Target, a YbaB/EbfC family DNA-binding protein: MGREIDEAWIDEAVERYQRIEARLAELDRAARGVEVTVRSPDGLVEVVVTADGTVRDVRIQGKACTDAELSRAVRDAVVAAADAAAWARQKLHAETFGEYRPLT

Starting binder, a nanobody: QVQLVESGGALVQPGGSLRLSCAASGFEYPVAWTSWYRQAPGKEREWVAAIMSFRGHPSYEDSVKGRFTISRDDARNTVYLQMNSLKPEDTAVYYCARSAFSLYNADFYWGQGTQVTVSS

A model of the two together, with the target as the first chain:
């Protein structure tokens, strides 16, 4: 990095920045396409969530339960879904940047 | 290669206590939660308690609240179920279950079960 700032240096910096922007867009697109399904620990509720955190579906398994039991199952499933989405996005981020071939 | 092994089941008198253990190995992906289920003869398997993997929050079925406590030891990769004030209705085979994250499905993994008998 002892190189002077000139037009070539600026062009290379711009190209690198554009490459990073393209990778971020790719990550966002991939995250919207990756679905994770989680179930509450009691099996009453399933949540389908994308890696970007969008809830795609909520399924209730039709078993007899009280409102309190269903509320607990929903809370547990939502918490698990949030954790699953975060994990999936981190895995995609690592694939995009952490395990990707270095630009340099 | 994934394995869940329960232990601690025994014959006890009403009012007694037991601690069940669930030792896990071979999981490469994050686990959403670990649960205890039980199945009495001639009955369907029912959920008892769970502990969330990331936050450590416990959750209990109403009939065991205040009597059972779920806890974990991350260093040993083990989840415990402390059962106090045991009743004959608690007699069952107790199973450990886990759900590991998957990008395409949420698989449940089950242990082999440990027998708890509460009888005079």
């Amino acid at each position: 990095m002892g190189r002077e700032i000139d037009e070539a240096w600026i062009d290379e910096a711009v190209e690198r920045y554009q490459r990073i922007e393209a990778r971020l867009a790719e990550l966002d697109r991939a995250a919207r396409g990756v679905e994770v399904t989680v179930r509450s620990p009691d099996g009453l509720v399933e949540v389908v969530v994308t890696a970007d955190g969008t809830v795609r579906d909520v399924r209730i398994q039709g078993k007899a339960c009280t409102d309190a039991e269903l509320s607990r199952a929903v809370r547990d499933a939502v918490v698990a879904a949030a954790d699953a989405a975060a994990w999936a996005r981190q895995k995609l981020h690592a694939e995009t940047f952490g395990e990707y071939r270095p630009l340099t | 290669q994934v394995q869940l092994v329960e232990s601690g089941g025994a014959l006890v008198q009403p009012g007694g206590s037991l601690r069940l253990s669930c030792a896990a190995s071979g999981f490469e992906y994050p686990v959403a939660w670990t649960s205890w289920y039980r199945q009495a003869p001639g009955k369907e398997r029912e959920w008892v308690a769970a502990i969330m993997s990331f936050r450590g929050h416990p959750s209990y079925e109403d009939s065991v609240k205040g009597r059972f406590t779920i806890s974990r030891d991350d260093a040993r990769n083990t989840v415990y179920l402390q059962m106090n004030s045991l009743k004959p209705e608690d007699t069952a085979v107790y199973y450990c279950a886990r759900s590991a994250f998957s990008l395409y499905n949420a698989d449940f993994y089950w242990g082999q079960g440990t027998q708890v008998t509460v009888s005079s």

The target site comprises a strand (V34 to R39), a loop (S40 to D42) and a helical surface running from E69 to E95. Initially, the binder's CDR3 lies against the strand and target W87, CDR2 meets the helical surface, and binder W33, Y37, W47 and A50 gather around target P41. Numbering is sequential along each chain, not an antibody scheme.

All structures and binding outcomes here come from computation, not experiment. Each round mutates the best design so far, called the reference.

## Round 1: F108R

Binder F108, in CDR3, rests against target R39. Predicted binding by the F108R variant trails that of the reference. The new arginine sits near R39, so charge repulsion is the likely cause.

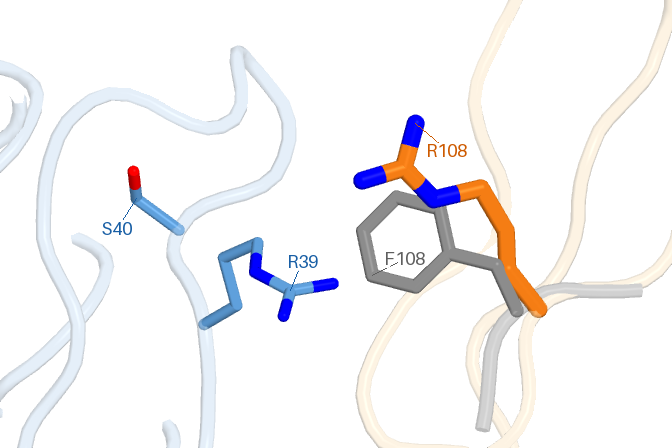
F108R beside target R39 and S40, with the old side chain gray, the new one orange and target residues blue. Here and below, any dashes link polar atoms that lie close in one sampled model; the text follows the consensus of the predictions, so the two can differ.

## Round 2: E28T and F108D

Binder E28, in CDR1, has no stable target contact, while F108 lies on target R39. The predicted effect of the pair on binding is favorable, and both mutations enter the reference. T28 also lacks a partner, but D108 forms a salt bridge with R39. Charge pairing plausibly helps, although neither mutation is tested alone.

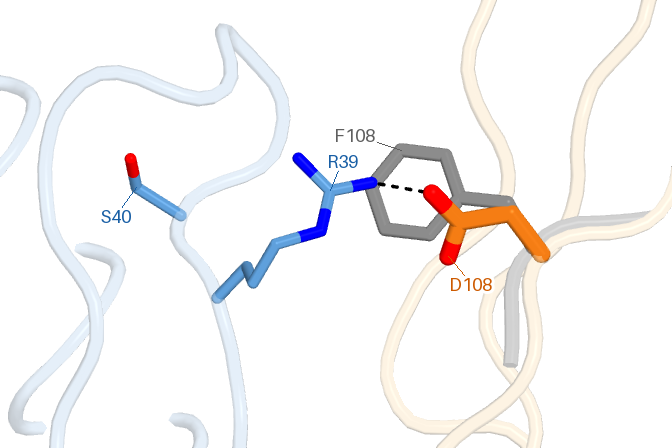
F108D beside target R39 and S40.

## Round 3: F101Y and L103Y

In CDR3, F101 touches target V36, V38, A84 and W87, and binder L103 touches target V34 and W87. Compared with the reference, the double mutant shows a loss of predicted affinity. Y101 hydrogen-bonds to the target A80 backbone, but Y103 only grazes target W87 and K91. The pose shifts, and binder R55 loses its salt bridge to target D83. The larger, more polar side chains may fit this hydrophobic patch poorly.

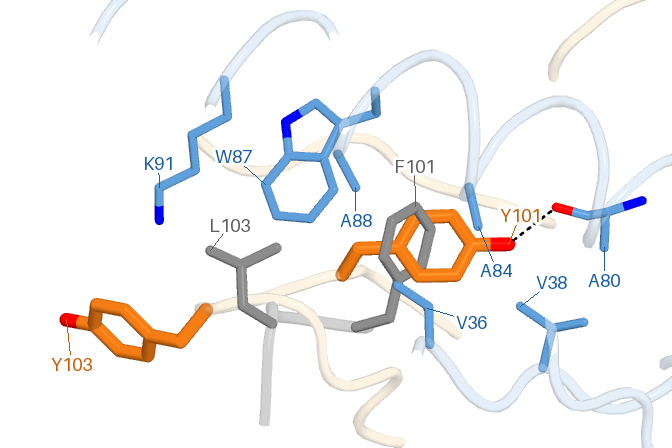
F101Y and L103Y among target V36, V38, A80, A84, W87 and K91.

## Round 4: F101R

Binder F101, seated in that hydrophobic patch, now changes alone. Modelled binding by the F101R variant falls behind that of the reference. The arginine merely brushes target V36, T37 and V38, and binder L103 loses contact with target W87. A flexible, charged side chain probably cannot replace the ring's packing.

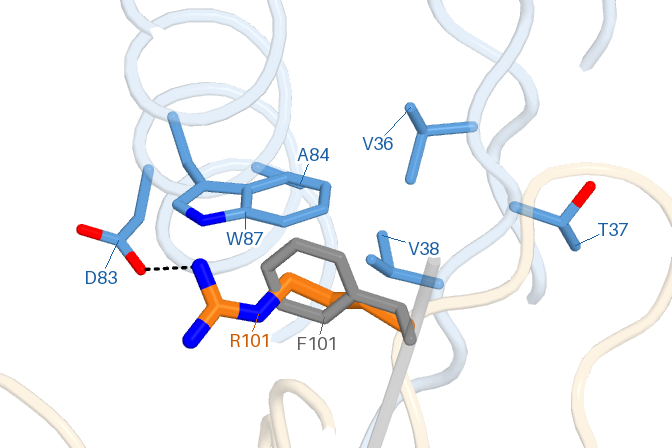
F101R near target V36, T37, V38 and W87.

## Round 5: D108Y

Binder D108 holds the salt bridge to target R39. The computed effect of D108Y on binding is detrimental. Tyrosine leans on R39 and hydrogen-bonds to the target S40 backbone, which apparently does not repay the lost charge pair.

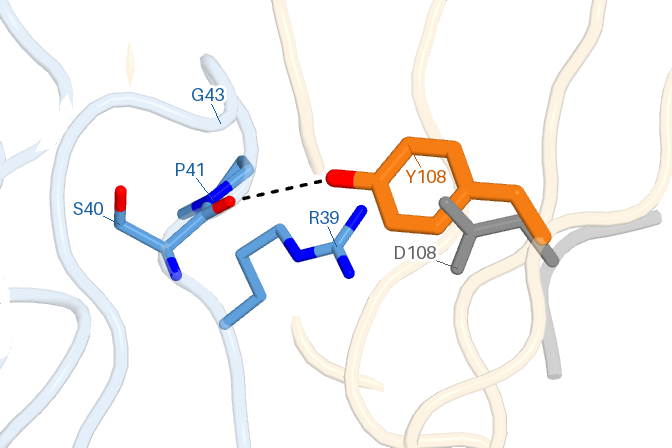
D108Y beside target R39, S40 and P41.

## Round 6: S99Y

Binder S99, in CDR3, makes no lasting contact with the target. Relative to the reference, the binder carrying S99Y gains predicted affinity, and it becomes the new reference. Tyrosine hydrogen-bonds to the backbone of target T37 and covers V38 and R39, while binder W33 also gains packing against R39. The ring likely spans a gap that serine cannot.

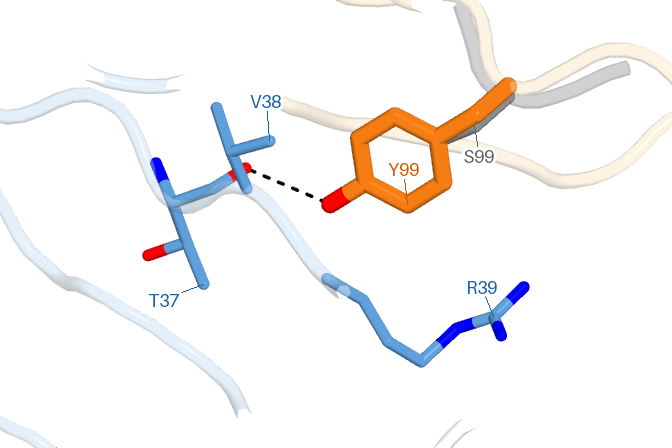
S99Y beside target T37, V38 and R39.

## Round 7: N105E

Binder N105, also in CDR3, has no consistent target partner. Predicted binding by the N105E variant resembles that of the reference, which stays unchanged. Glutamate finds no partner either, which probably explains the tie.

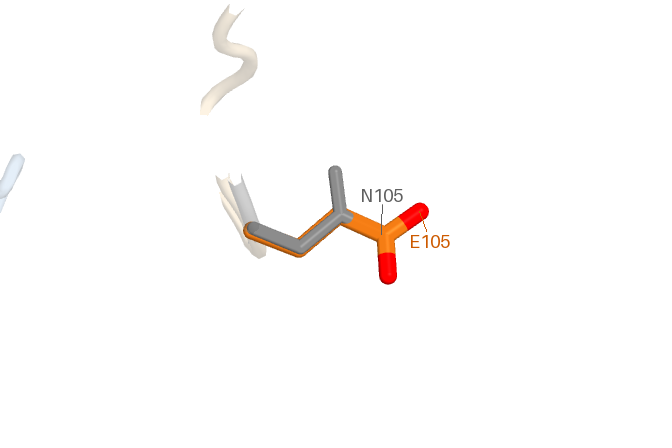
N105E, with no target residue close enough to draw.

## Round 8: A32L

In CDR1, A32 lightly touches target V38 and A80. The modelled effect of A32L on binding is neutral, so alanine stays. Leucine reaches target D83 and A84, but binder F54 loses its packing against target D83 and W87. Gains and losses may cancel.

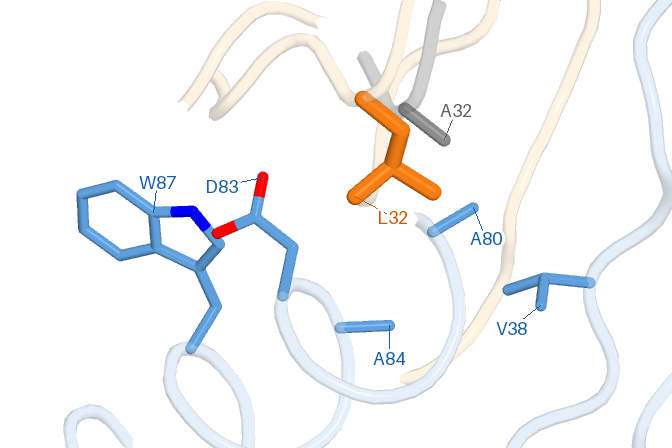
A32L near target V38, A80, D83 and A84.

## Round 9: L103W

Binder L103 now nestles among target V34, W87, A88, K91 and L92. Against the reference, the binder carrying L103W shows lower expected affinity. Tryptophan retains only K91, suggesting that it is too bulky for the recess leucine fills.

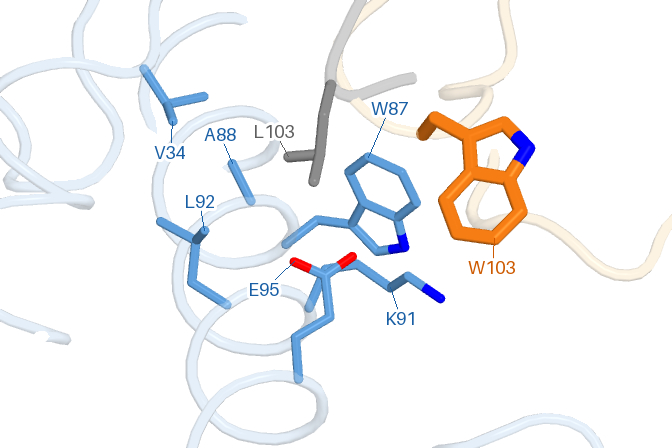
L103W among target V34, W87, A88, K91 and L92.

## Round 10: W33T

In CDR1, W33 hydrogen-bonds to the target R39 backbone and lies across R39, S40 and P41. Predicted binding by the W33T variant trails far behind that of the reference. Threonine keeps only P41, and binder Y60 loses its backbone hydrogen bond to target R72. The short side chain presumably cannot span the loop.

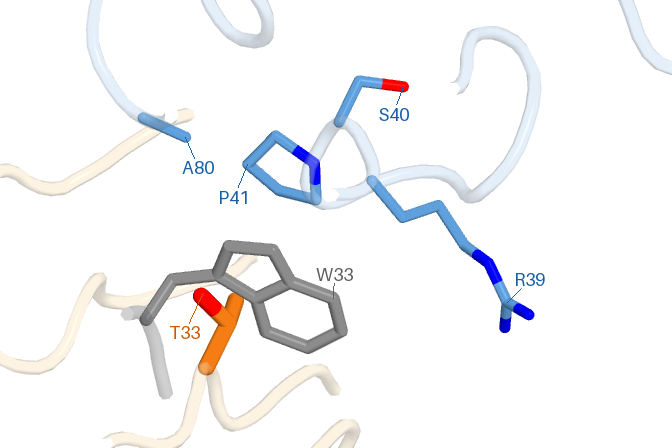
W33T beside target R39, S40 and P41.

## Round 11: W33Y and F54S

Binder W33 covers target R39 to P41, while F54, in CDR2, rests on target D83 and W87. The computed effect of the pair on binding is neutral, and neither mutation is kept. Y33 hydrogen-bonds to target R39 and S40 and packs against S40, P41 and A80. Binder S54 hydrogen-bonds to target D83, which loses its salt bridge with binder R55. Tyrosine seems able to stand in for tryptophan, though the two mutations could offset each other.

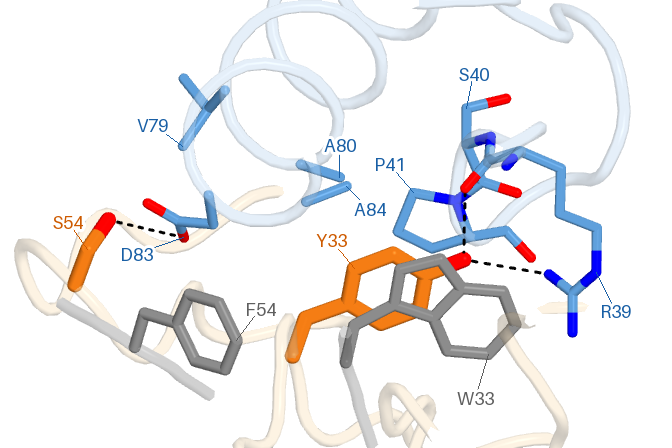
W33Y and F54S near target R39, S40, P41, A80 and D83.

## Round 12: Y99E

Binder Y99 bonds to the backbone of target T37 and covers V38 and R39. Compared with the reference, the Y99E binder shows a large loss of predicted affinity. Glutamate still touches V38 and R39, even adding a salt bridge and a hydrogen bond to R39. However, the T37 bond disappears, and binder W33, F54 and R55 each lose some packing. An aromatic ring appears to matter more here than charge pairing.

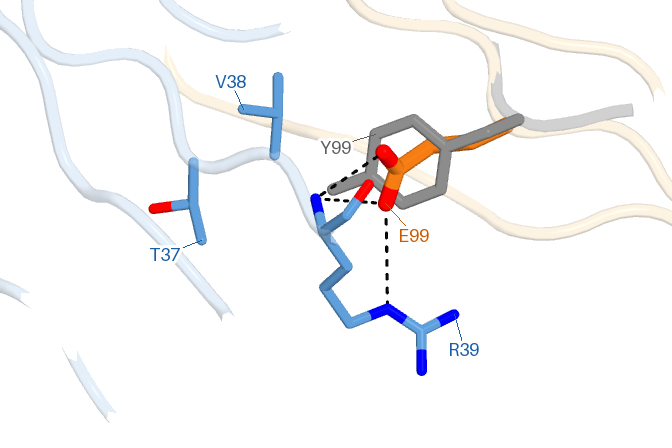
Y99E beside target T37, V38 and R39.

## Round 13: R55H and Y99G

In CDR2, R55 packs and pairs its charge with target D83, while binder Y99 lies along the target strand. Modelled binding by the double mutant falls short of the reference. H55 makes a hydrogen bond to D83 instead, and G99 has no stable contact. Either change could account for the decline.

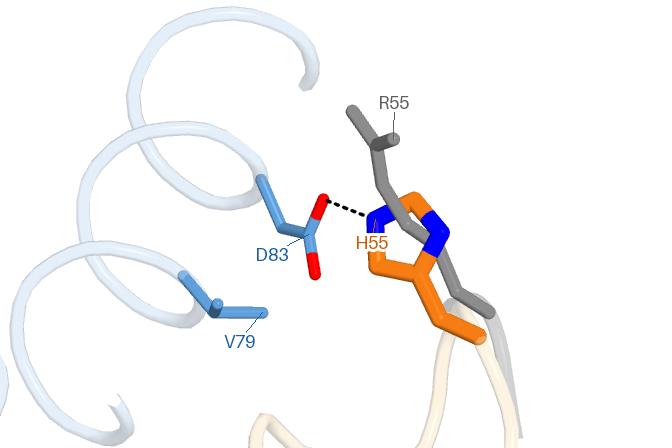
R55H near target V79 and D83.

## Round 14: S35F

Binder S35, in CDR1, just brushes target P41. The predicted effect of S35F on binding is strongly detrimental. Phenylalanine hardly touches P41 either, but binder W33 trades packing against target R39 and S40 for D76 and A80. The added bulk may displace this neighboring tryptophan.

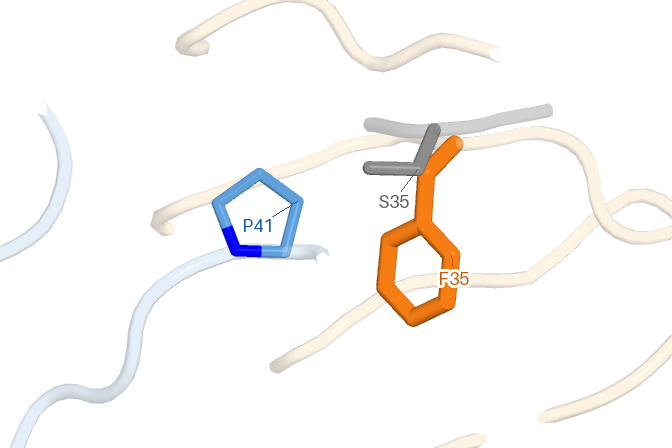
S35F beside target P41.

## Round 15: F101L

Binder F101 currently contacts target V36, A84 and W87. Relative to the reference, the binder carrying F101L loses computed affinity. Leucine touches target D83 and A84 only, and binder Y99 loses its bond to target T37. Hydrophobicity alone seems insufficient without the phenyl ring's shape.

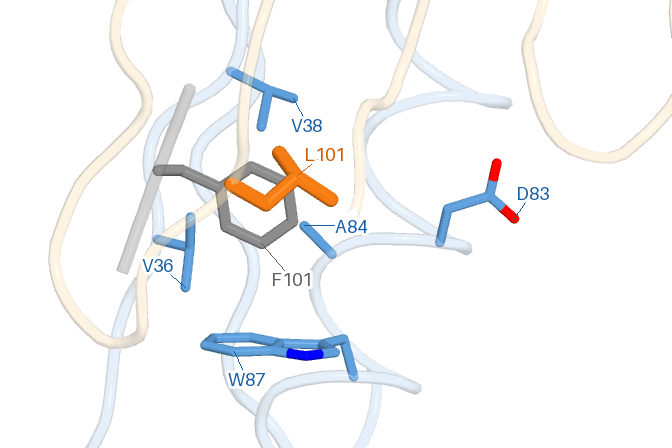
F101L among target V36, D83, A84 and W87.

## Round 16: Y99W

Binder Y99 engages target T37, V38 and R39. Predicted binding by the Y99W variant is similar to that of the reference, so tyrosine remains. Tryptophan preserves both the hydrogen bond to the T37 backbone and the strand packing, suggesting that either aromatic donor serves.

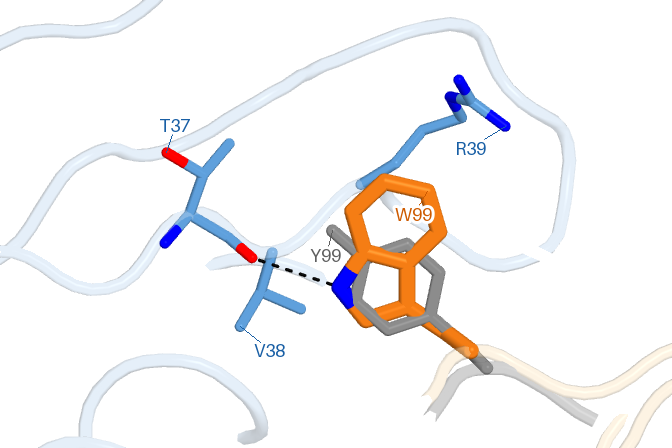
Y99W beside target T37, V38 and R39.

## Round 17: S59T

In CDR2, S59 hydrogen-bonds to target D76. The expected effect of S59T on binding is neutral, and serine stays. Threonine keeps the bond and adds packing against D76, so the shared hydroxyl is probably what counts.

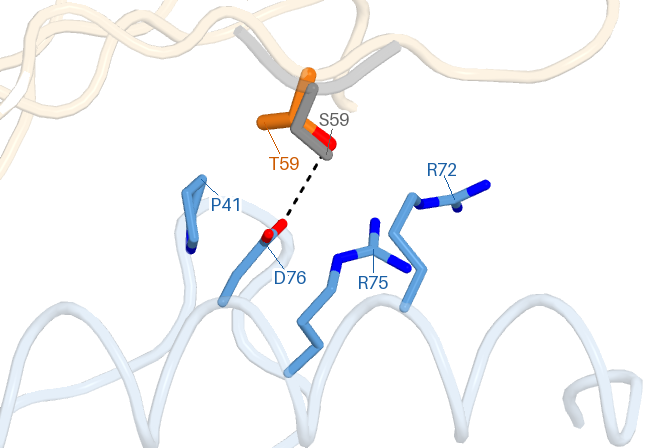
S59T near target R72, R75 and D76.

## What the target asks of a binder

The best design is the reference from round 6, carrying E28T, S99Y and F108D. Its predicted binding is far better than that of the start, and its interface is modelled with confidence.

Final sequence: QVQLVESGGALVQPGGSLRLSCAASGFTYPVAWTSWYRQAPGKEREWVAAIMSFRGHPSYEDSVKGRFTISRDDARNTVYLQMNSLKPEDTAVYYCARYAFSLYNADDYWGQGTQVTVSS

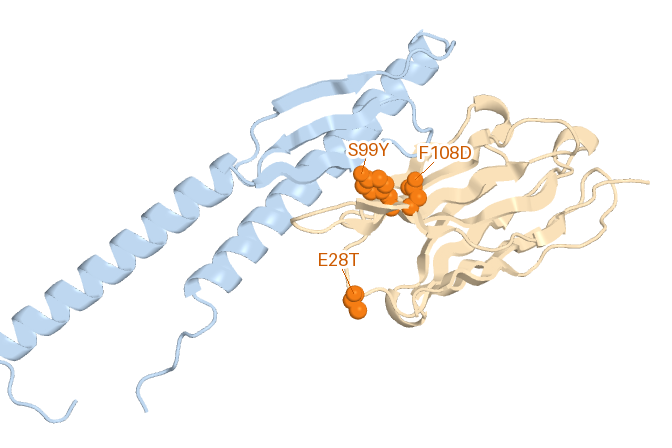
The final complex, with the target pale blue, the binder pale orange and side chains that differ from the start as orange spheres.

Along the target strand and loop, the predictions favor aromatic hydrogen-bond donors that reach the backbone: tyrosine or tryptophan at binder position 99, and tryptophan, or perhaps tyrosine, at 33. They also favor aspartate at binder 108 to pair with target R39. The hydrophobic patch around target W87 is best served by binder F101 and L103. Elsewhere on the helical surface, serine or threonine at binder 59 suits target D76, and the best design retains salt bridges from binder R55 and D62 to target D83 and R72, respectively.

In the binder, the predictions disfavor positive charge at 108, arginine or leucine at 101, bulky rings at 35 or 103, and loss of the ring at 33 or 99, even in exchange for a salt bridge.